# A two-helix interface with a helix-turn-helix protein, mutation by mutation

The surface that this binder covers is built from helices of its target, a helix-turn-helix DNA-binding domain protein. It offers a nonpolar patch of alanine, leucine, isoleucine, phenylalanine and valine, with polar and charged side chains close by. The binder is a 63-residue minibinder that lays two helices against this surface.

Target sequence: MITENQAKALASLLHEIRPKWSIPAMLKLLEKNHTHPAPFHDITVAAVTAARDPKVETPGAIFIDQRFWPAETKTYLPKPPPCADHIGESATNCRSCWADVKTGLRPVEAIGKHHQPESEDDNEPPASP

Starting binder sequence: SLKDIRELISLLTKATRLNIKYTRLAMGGSRKNAEIAAGLGEVIVDLTDMLIKEIERYIAENN

Computed backbone of the complex, before any changes:
Amino acid sequence: MITENQAKALASLLHEIRPKWSIPAMLKLLEKNHTHPAPFHDITVAAVTAARDPKVETPGAIFIDQRFWPAETKTYLPKPPPCADHIGESATNCRSCWADVKTGLRPVEAIGKHHQPESEDDNEPPASP
Amino acid sequence: SLKDIRELISLLTKATRLNIKYTRLAMGGSRKNAEIAAGLGEVIVDLTDMLIKEIERYIAENN
């Protein structure tokens, strides 16, 4: 969340980057999004990144387009539990579990859970690759 | 690119001038101006981080 005076500071700088982005319009945008969970640091990075991108025409894109937000801003999301099978991975976004799903070794519903993927052959080899 | 580096340096200069302005105003006793100056200090740190990353990208592209 940001304060009114933080918003004035950021709006002043954004106007220097984009003279067409009026300070009153940017203050209204920042006030509309004052409940955004990101700290001022991350909002500043996203806003400046958007303002520097010539394809961005309006300041509203700051809070709509996730590409201006570094991956570490996801720390404001609730932490998912850790993956039961893969140390250092989250249960909801485990890269190792997704690799196993991609190769058919793990069902999607087992992502983040304990799974023993060693299958016993049921006496039929794969028909072919 | 060098264009991006030059732009970030220009923005740092502008942010620093704004920070000095509000710091001087805050010395007159205004909490509101002190908070704006503190916000500009945070913006300056953020711009410096962005500049460092852009310099690192430029070095990587030219090595």
């Amino acid at each position: 969340m940001i304060t009114e005076n933080q918003a004035k500071a950021l709006a002043s700088l954004l106007h220097e980057i984009r003279p067409k982005w009026s300070i009153p319009a940017m203050l209204k945008l920042l006030e509309k999004n004052h409940t955004h969970p990101a700290p001022f640091h991350d909002i500043t990075v996203a806003a400046v990144t958007a303002a520097r991108d010539p394809k961005v025409e309006t300041p509203g894109a700051i809070f709509i387009d996730q590409r201006f937000w570094p991956a570490e801003t996801k720390t404001y999301l609730p932490k998912p539990p850790p993956c039961a099978d893969h140390i250092g991975e989250s249960a909801t976004n485990c890269r190792s579990c997704w690799a196993d799903v991609k190769t058919g070794l793990r069902p999607v519903e087992a992502i983040g859970k304990h799974h023993q993927p060693e299958s016993e052959d049921d006496n039929e080899p794969p028909a072919s690759p | 690119s060098l264009k991006d580096i030059r732009e970030l340096i220009s923005l740092l200069t502008k942010a620093t001038r704004l920070n000095i302005k509000y710091t001087r105003l805050a010395m007159g006793g205004s909490r509101k101006n002190a908070e704006i100056a503190a916000g500009l200090g945070e913006v300056i740190v953020d711009l410096t981080d962005m500049l460092i990353k852009e310099i690192e990208r430029y070095i990587a592209e030219n090595n």

In the starting design, binder helix 1 meets target residues S12, I17 and R52. Helix 2 runs from target N5, Q6, K8 and A9 across L13 to F40, H41, T44, V45 and V48. Each design below makes one mutation in the running best, which at first is the starting design. All structures here are modelled, so every effect on binding is a prediction, not a measurement.

## Design 1: M50I

The M50I design is predicted to bind worse than the starting design. In helix 2 of the binder, M50 rests against target V45 and V48. Isoleucine is also hydrophobic, but it is shorter and branches next to the backbone, so it may not reach the two valines as flexible methionine does. The mutant has no reliably modelled position on the target, which leaves its new contacts unknown. M50 stays.

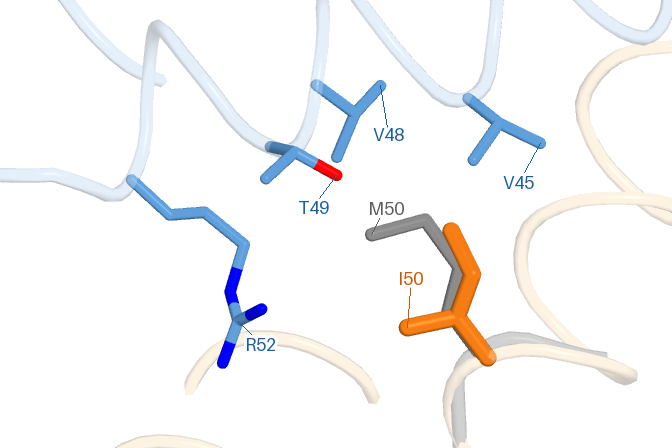
M50I is laid onto the earlier design's pose, with the old side chain in gray, the new one in orange, and target V45, V48, T49 and R52 in blue. In every panel, a dashed line is a polar contact in that particular model; the text follows the consensus of the predictions, so the two can differ.

## Design 2: E7L

With E7L, the design scores below the running best. Binder E7, in helix 1, forms a salt bridge with target R52, pairing a negative carboxylate with a positive guanidinium group. Leucine has no charge to offer the arginine. Losing that attraction is a plausible cause, although the mutant complex is too uncertain to show what leucine does instead. The mutation is dropped.

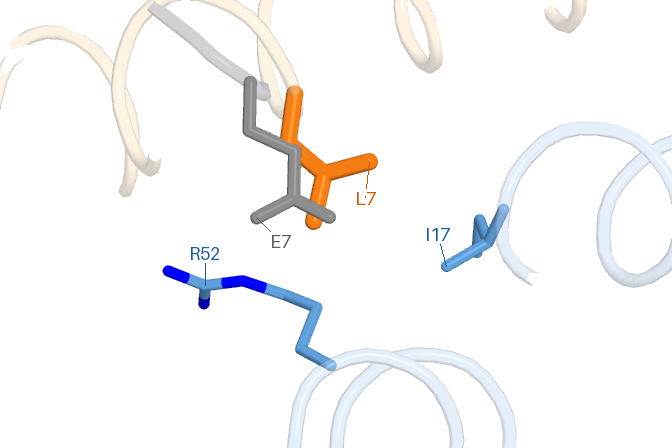
E7L is shown with target I17 and R52.

## Design 3: K14L

K14L makes the modelled interface deteriorate. K14 sits in binder helix 1 and only grazes target E16, and the leucine variant cannot be placed with confidence. So faint a contact does not explain the result well. Opposite charges attract even without close packing, so the lysine may contribute more than its contact suggests. K14 is retained.

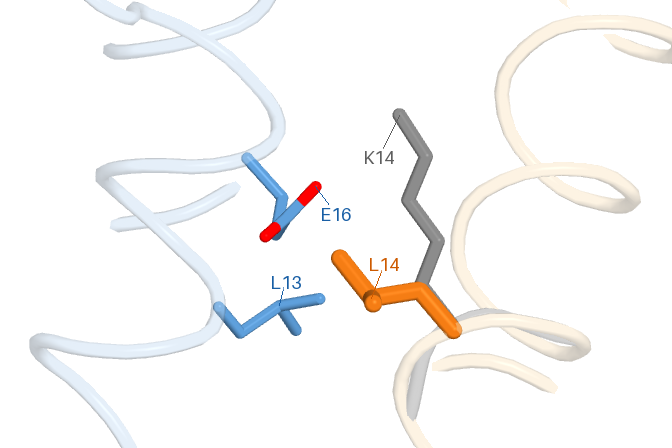
K14L is overlaid on the earlier pose beside target L13 and E16.

## Design 4: L47Y

The design carrying L47Y scores below the running best. From helix 2, binder L47 lies against target L13 and V48, within the nonpolar patch. Tyrosine brings a larger, rigid ring and a hydroxyl that needs a hydrogen-bond partner if buried. Either feature could suit this spot poorly, but there is no dependable model of the complex to tell them apart. Leucine stays.

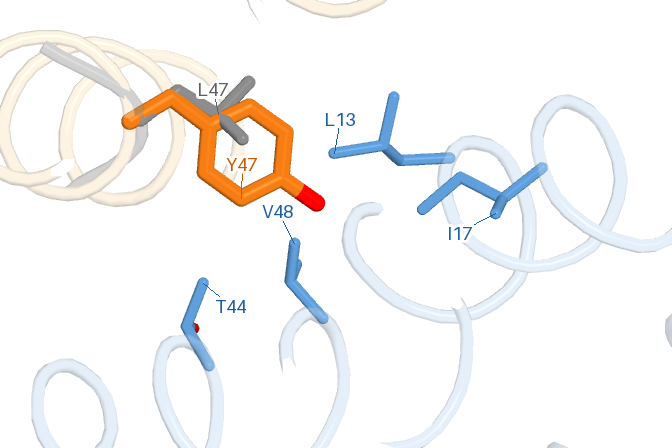
L47Y is superimposed on the earlier pose among target L13, I17, T44 and V48.

## Design 5: V43W

With V43W, the binder is predicted to bind far worse. V43, in binder helix 2, nestles against target F40 and T44. Tryptophan is the largest side chain, and a space that suits valine probably cannot hold it without pushing the two proteins apart. This remains an inference, because the mutant settles into no trustworthy arrangement on the target. V43 is kept.

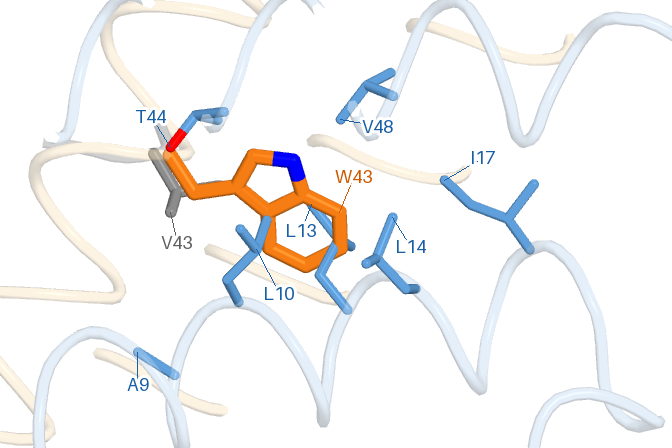
V43W is laid onto the earlier pose with target A9, L10, L13, L14, I17, T44 and V48.

## Design 6: L8E

L8E leaves the modelled interface about as good as before. In helix 1, binder L8 leans on target R52. Glutamate keeps that packing and adds a salt bridge to the same arginine.

Binder D4 and E7 already pair with R52, so another acid may add little, and the cost of drawing a charge partly out of water may cancel the gain. An extra contact does not always make a better design. The starting design remains the running best.

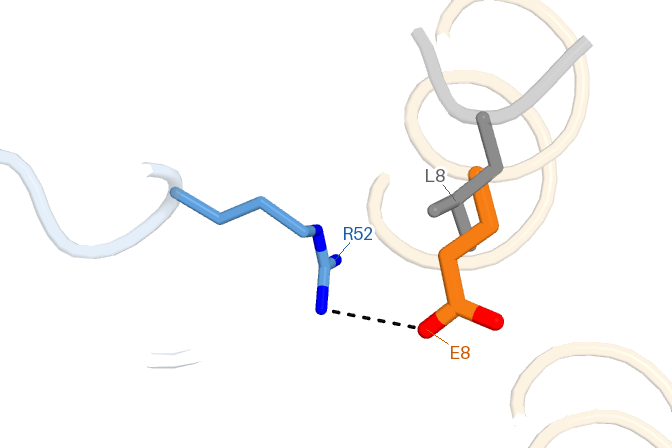
L8E is shown next to target R52.

## Design 7: M50Y

The modelled interface deteriorates with M50Y. The original methionine in helix 2 covers target V45 and V48, while the tyrosine's contacts cannot be read from so uncertain a complex. Both a shorter, branched residue and a bulky aromatic one now fall below methionine. Together they suggest that this position depends on shape, and that a slender, flexible chain fits the valines more easily. M50 is again retained.

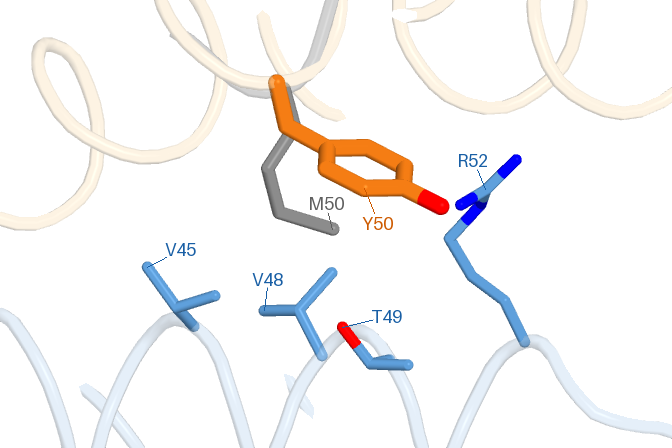
M50Y is overlaid on the earlier pose near target V45, V48, T49 and R52.

## Design 8: D4Y

The D4Y design is predicted to bind worse than the running best. D4, near the beginning of binder helix 1, makes a salt bridge with target R52. An aromatic ring can in principle stack against arginine, but the mutant yields no reliable structure in which to look for this. As with E7L, the likely cost is the removal of a negative charge beside R52. The mutation is set aside.

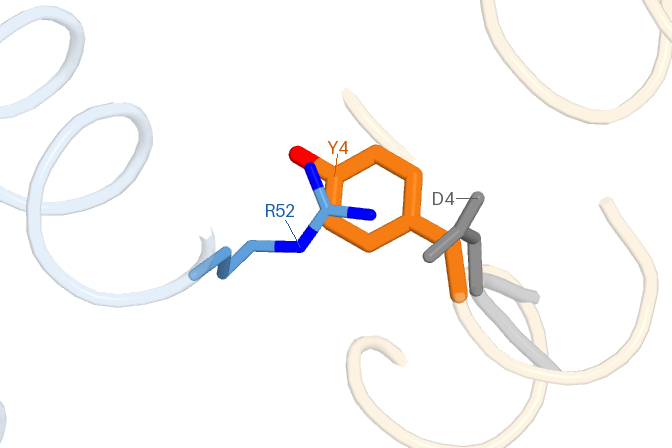
D4Y is superimposed on the earlier pose beside target R52.

## Design 9: D46A

With D46A, the binder is predicted to bind far better. In helix 2, binder D46 hydrogen-bonds to target H41 and lies against both H41 and T44. Alanine gives up the hydrogen bond but still touches both residues.

A carboxylate is strongly stabilized by water, and a hydrogen bond may not repay the cost of enclosing it in an interface. Alanine avoids that cost and also favors a helical backbone much more than aspartate does. Either effect, or both, could account for the gain. The D46A design becomes the running best.

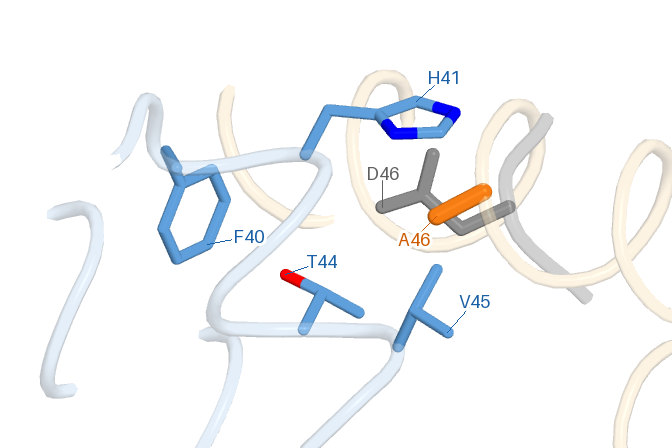
D46A is shown with target F40, H41, T44 and V45.

## Design 10: K32E

Adding K32E improves the modelled interface. Binder K32, in helix 2, holds its positive charge close to target K8, which is also positive. Glutamate at the same position forms a salt bridge with K8. The reversal probably helps by removing a repulsion and supplying an attraction in one step, whereas L8E has no like-charge pairing to relieve. The running best now carries D46A and K32E.

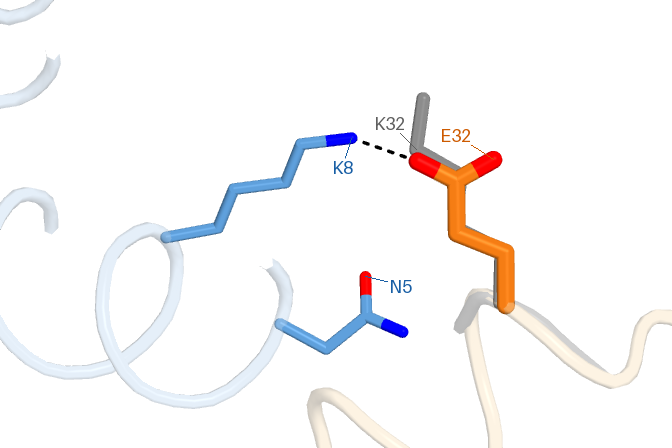
K32E is shown with target N5 and K8.

## Design 11: D49K

The D49K design scores below the running best. In that running best, D49 of binder helix 2 touches target H41 and hydrogen-bonds to it. Lysine keeps the packing without the bond, and elsewhere binder L47 loses contact with target L13. A long, positive side chain may be a poor neighbor for histidine, which can itself take up a proton, but this design alone cannot show which difference matters. D49 stays.

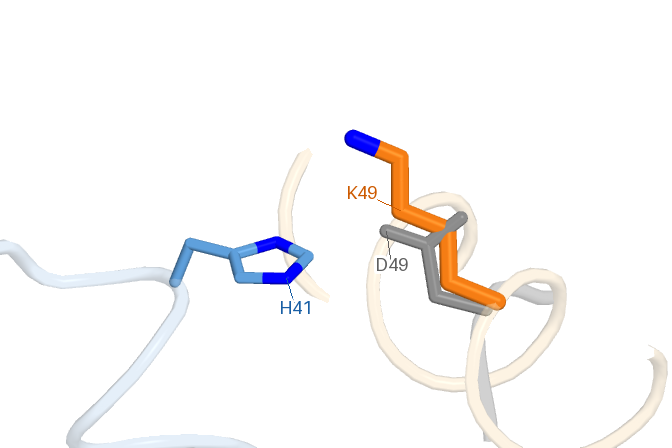
D49K is shown beside target H41.

## Design 12: E42Y

E42Y makes the modelled interface deteriorate sharply. E42, in binder helix 2, has two roles: it hydrogen-bonds to target Q6 and rests against target F40. Tyrosine still meets F40 but makes no bond to Q6. Placing one aromatic ring beside another can look attractive, yet here it does not appear to make up for the lost polar contact, and the added bulk or missing charge may also count. Glutamate is kept.

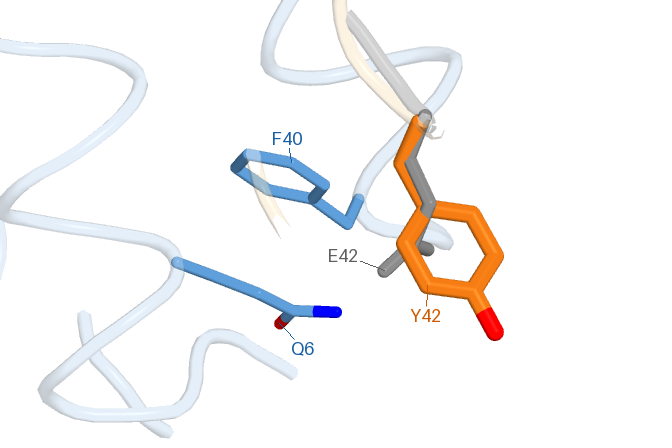
E42Y is shown with target Q6 and F40.

## Design 13: L11I

With L11I, the design scores above the running best. Before the mutation, L11 in binder helix 1 contacts target I17 and R52. Isoleucine keeps these and also reaches target L13 and V48. Its neighbors gain packing too: binder E7 against target R52, binder K14 against target E16, and binder A15 against target L13. Meanwhile, binder L47 loses its contact with L13.

Leucine and isoleucine have the same atoms and differ in where they branch, so the gain probably comes from shape, with helix 1 seating more closely on the target. The L47 contact also disappears with D49K, so its loss alone does not decide the outcome. L11I joins D46A and K32E in the running best.

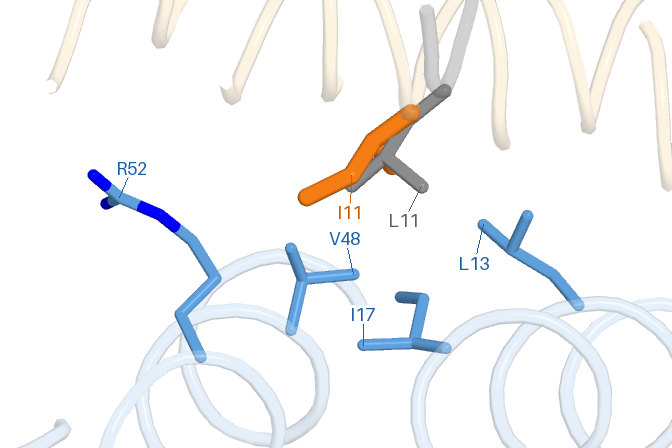
L11I is shown among target L13, I17, V48 and R52.

## Design 14: D49T

The D49T design scores about level with the running best. In helix 2, binder D49 hydrogen-bonds to target H41, whereas threonine simply sits against the histidine. The bond therefore seems dispensable, and the drop with D49K more likely reflects lysine's charge or length. That comparison is imperfect, since only the threonine design includes L11I. D49T is not carried forward.

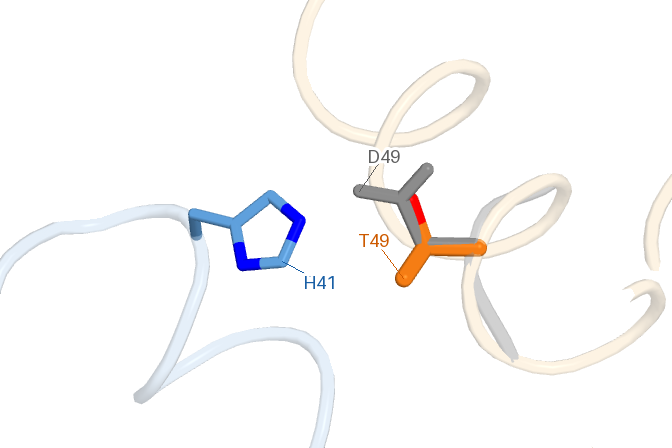
D49T is shown next to target H41.

## Design 15: G39A

Predicted binding is essentially unchanged by G39A. G39, in binder helix 2, makes only glancing contact with target A9 and F40, and the added methyl group of alanine meets target Q6. Alanine usually stabilizes a helix relative to glycine, but neither that tendency nor the new contact brings a clear benefit here. The running best keeps glycine.

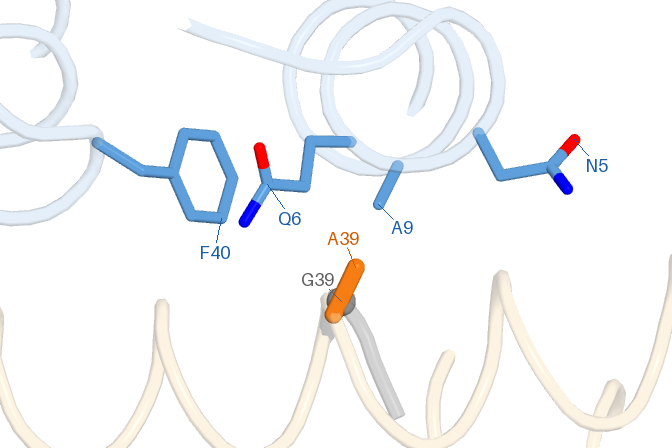
G39A is shown with target N5, Q6, A9 and F40.

## Design 16: K53Y

The K53Y design is predicted to bind about as well as the running best. K53, in binder helix 2, forms a salt bridge with target E72, while tyrosine finds no consistent partner on the target. The bridge seems to contribute little, perhaps because it lies at the rim of the interface, where water can screen the charges. The mutation is not adopted.

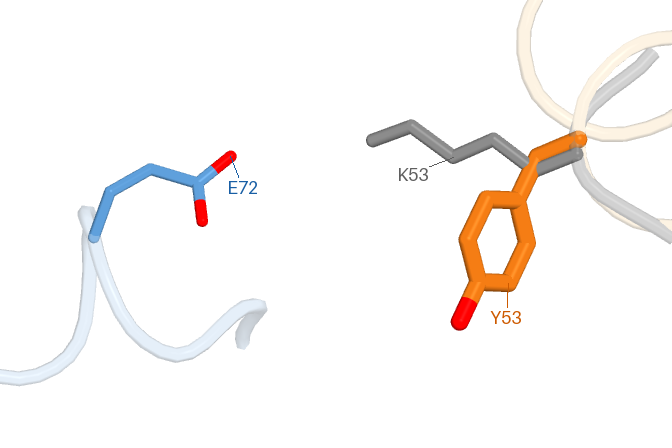
K53Y is shown with target E72.

## The best design: L11I, K32E and D46A

The best design of the series carries L11I, K32E and D46A. It is predicted to bind far better than the starting design, and its interface is modelled with confidence.

Final binder sequence: SLKDIRELISILTKATRLNIKYTRLAMGGSRENAEIAAGLGEVIVALTDMLIKEIERYIAENN

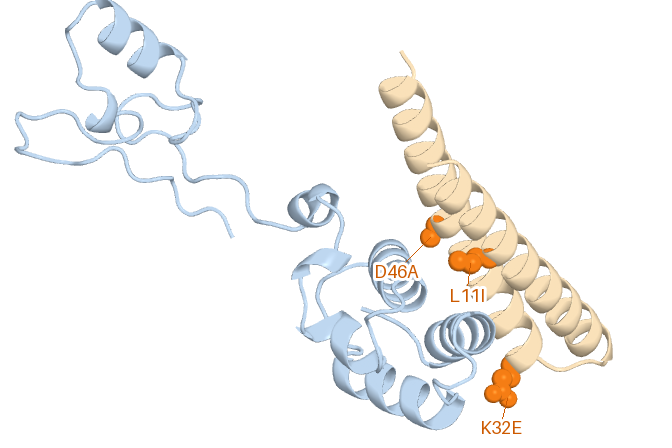
The whole final complex is shown with the target in pale blue, the binder in pale orange, and the side chains changed by L11I, K32E and D46A as orange spheres.

## What this target wants from a binder

Over the target's nonpolar patch, the predictions favor side chains of closely matched shape. Binder I11 spans target L13, I17, V48 and R52. Along helix 2, they favor compact V43 against target F40 and T44, aliphatic L47 against V48, and flexible M50 against V45 and V48. At binder position 46, facing target H41 and T44, small, uncharged alanine is strongly preferred to aspartate.

Around that patch, the predictions favor acidic binder residues with specific partners: D4 and E7 for target R52, E32 for target K8, and E42 for target Q6. Lysine is preferred to leucine at binder position 14, near target E16. There is more freedom at binder positions 8, 39, 49 and 53, which accept glutamate, alanine, threonine and tyrosine, respectively, with little predicted change.

The predictions argue against large aromatic residues at binder positions 42 and 43 above all, and also at 47 and 50. They likewise disfavor isoleucine at 50, lysine at 32 or 49, and the loss of either acid at 4 or 7 that pairs with target R52.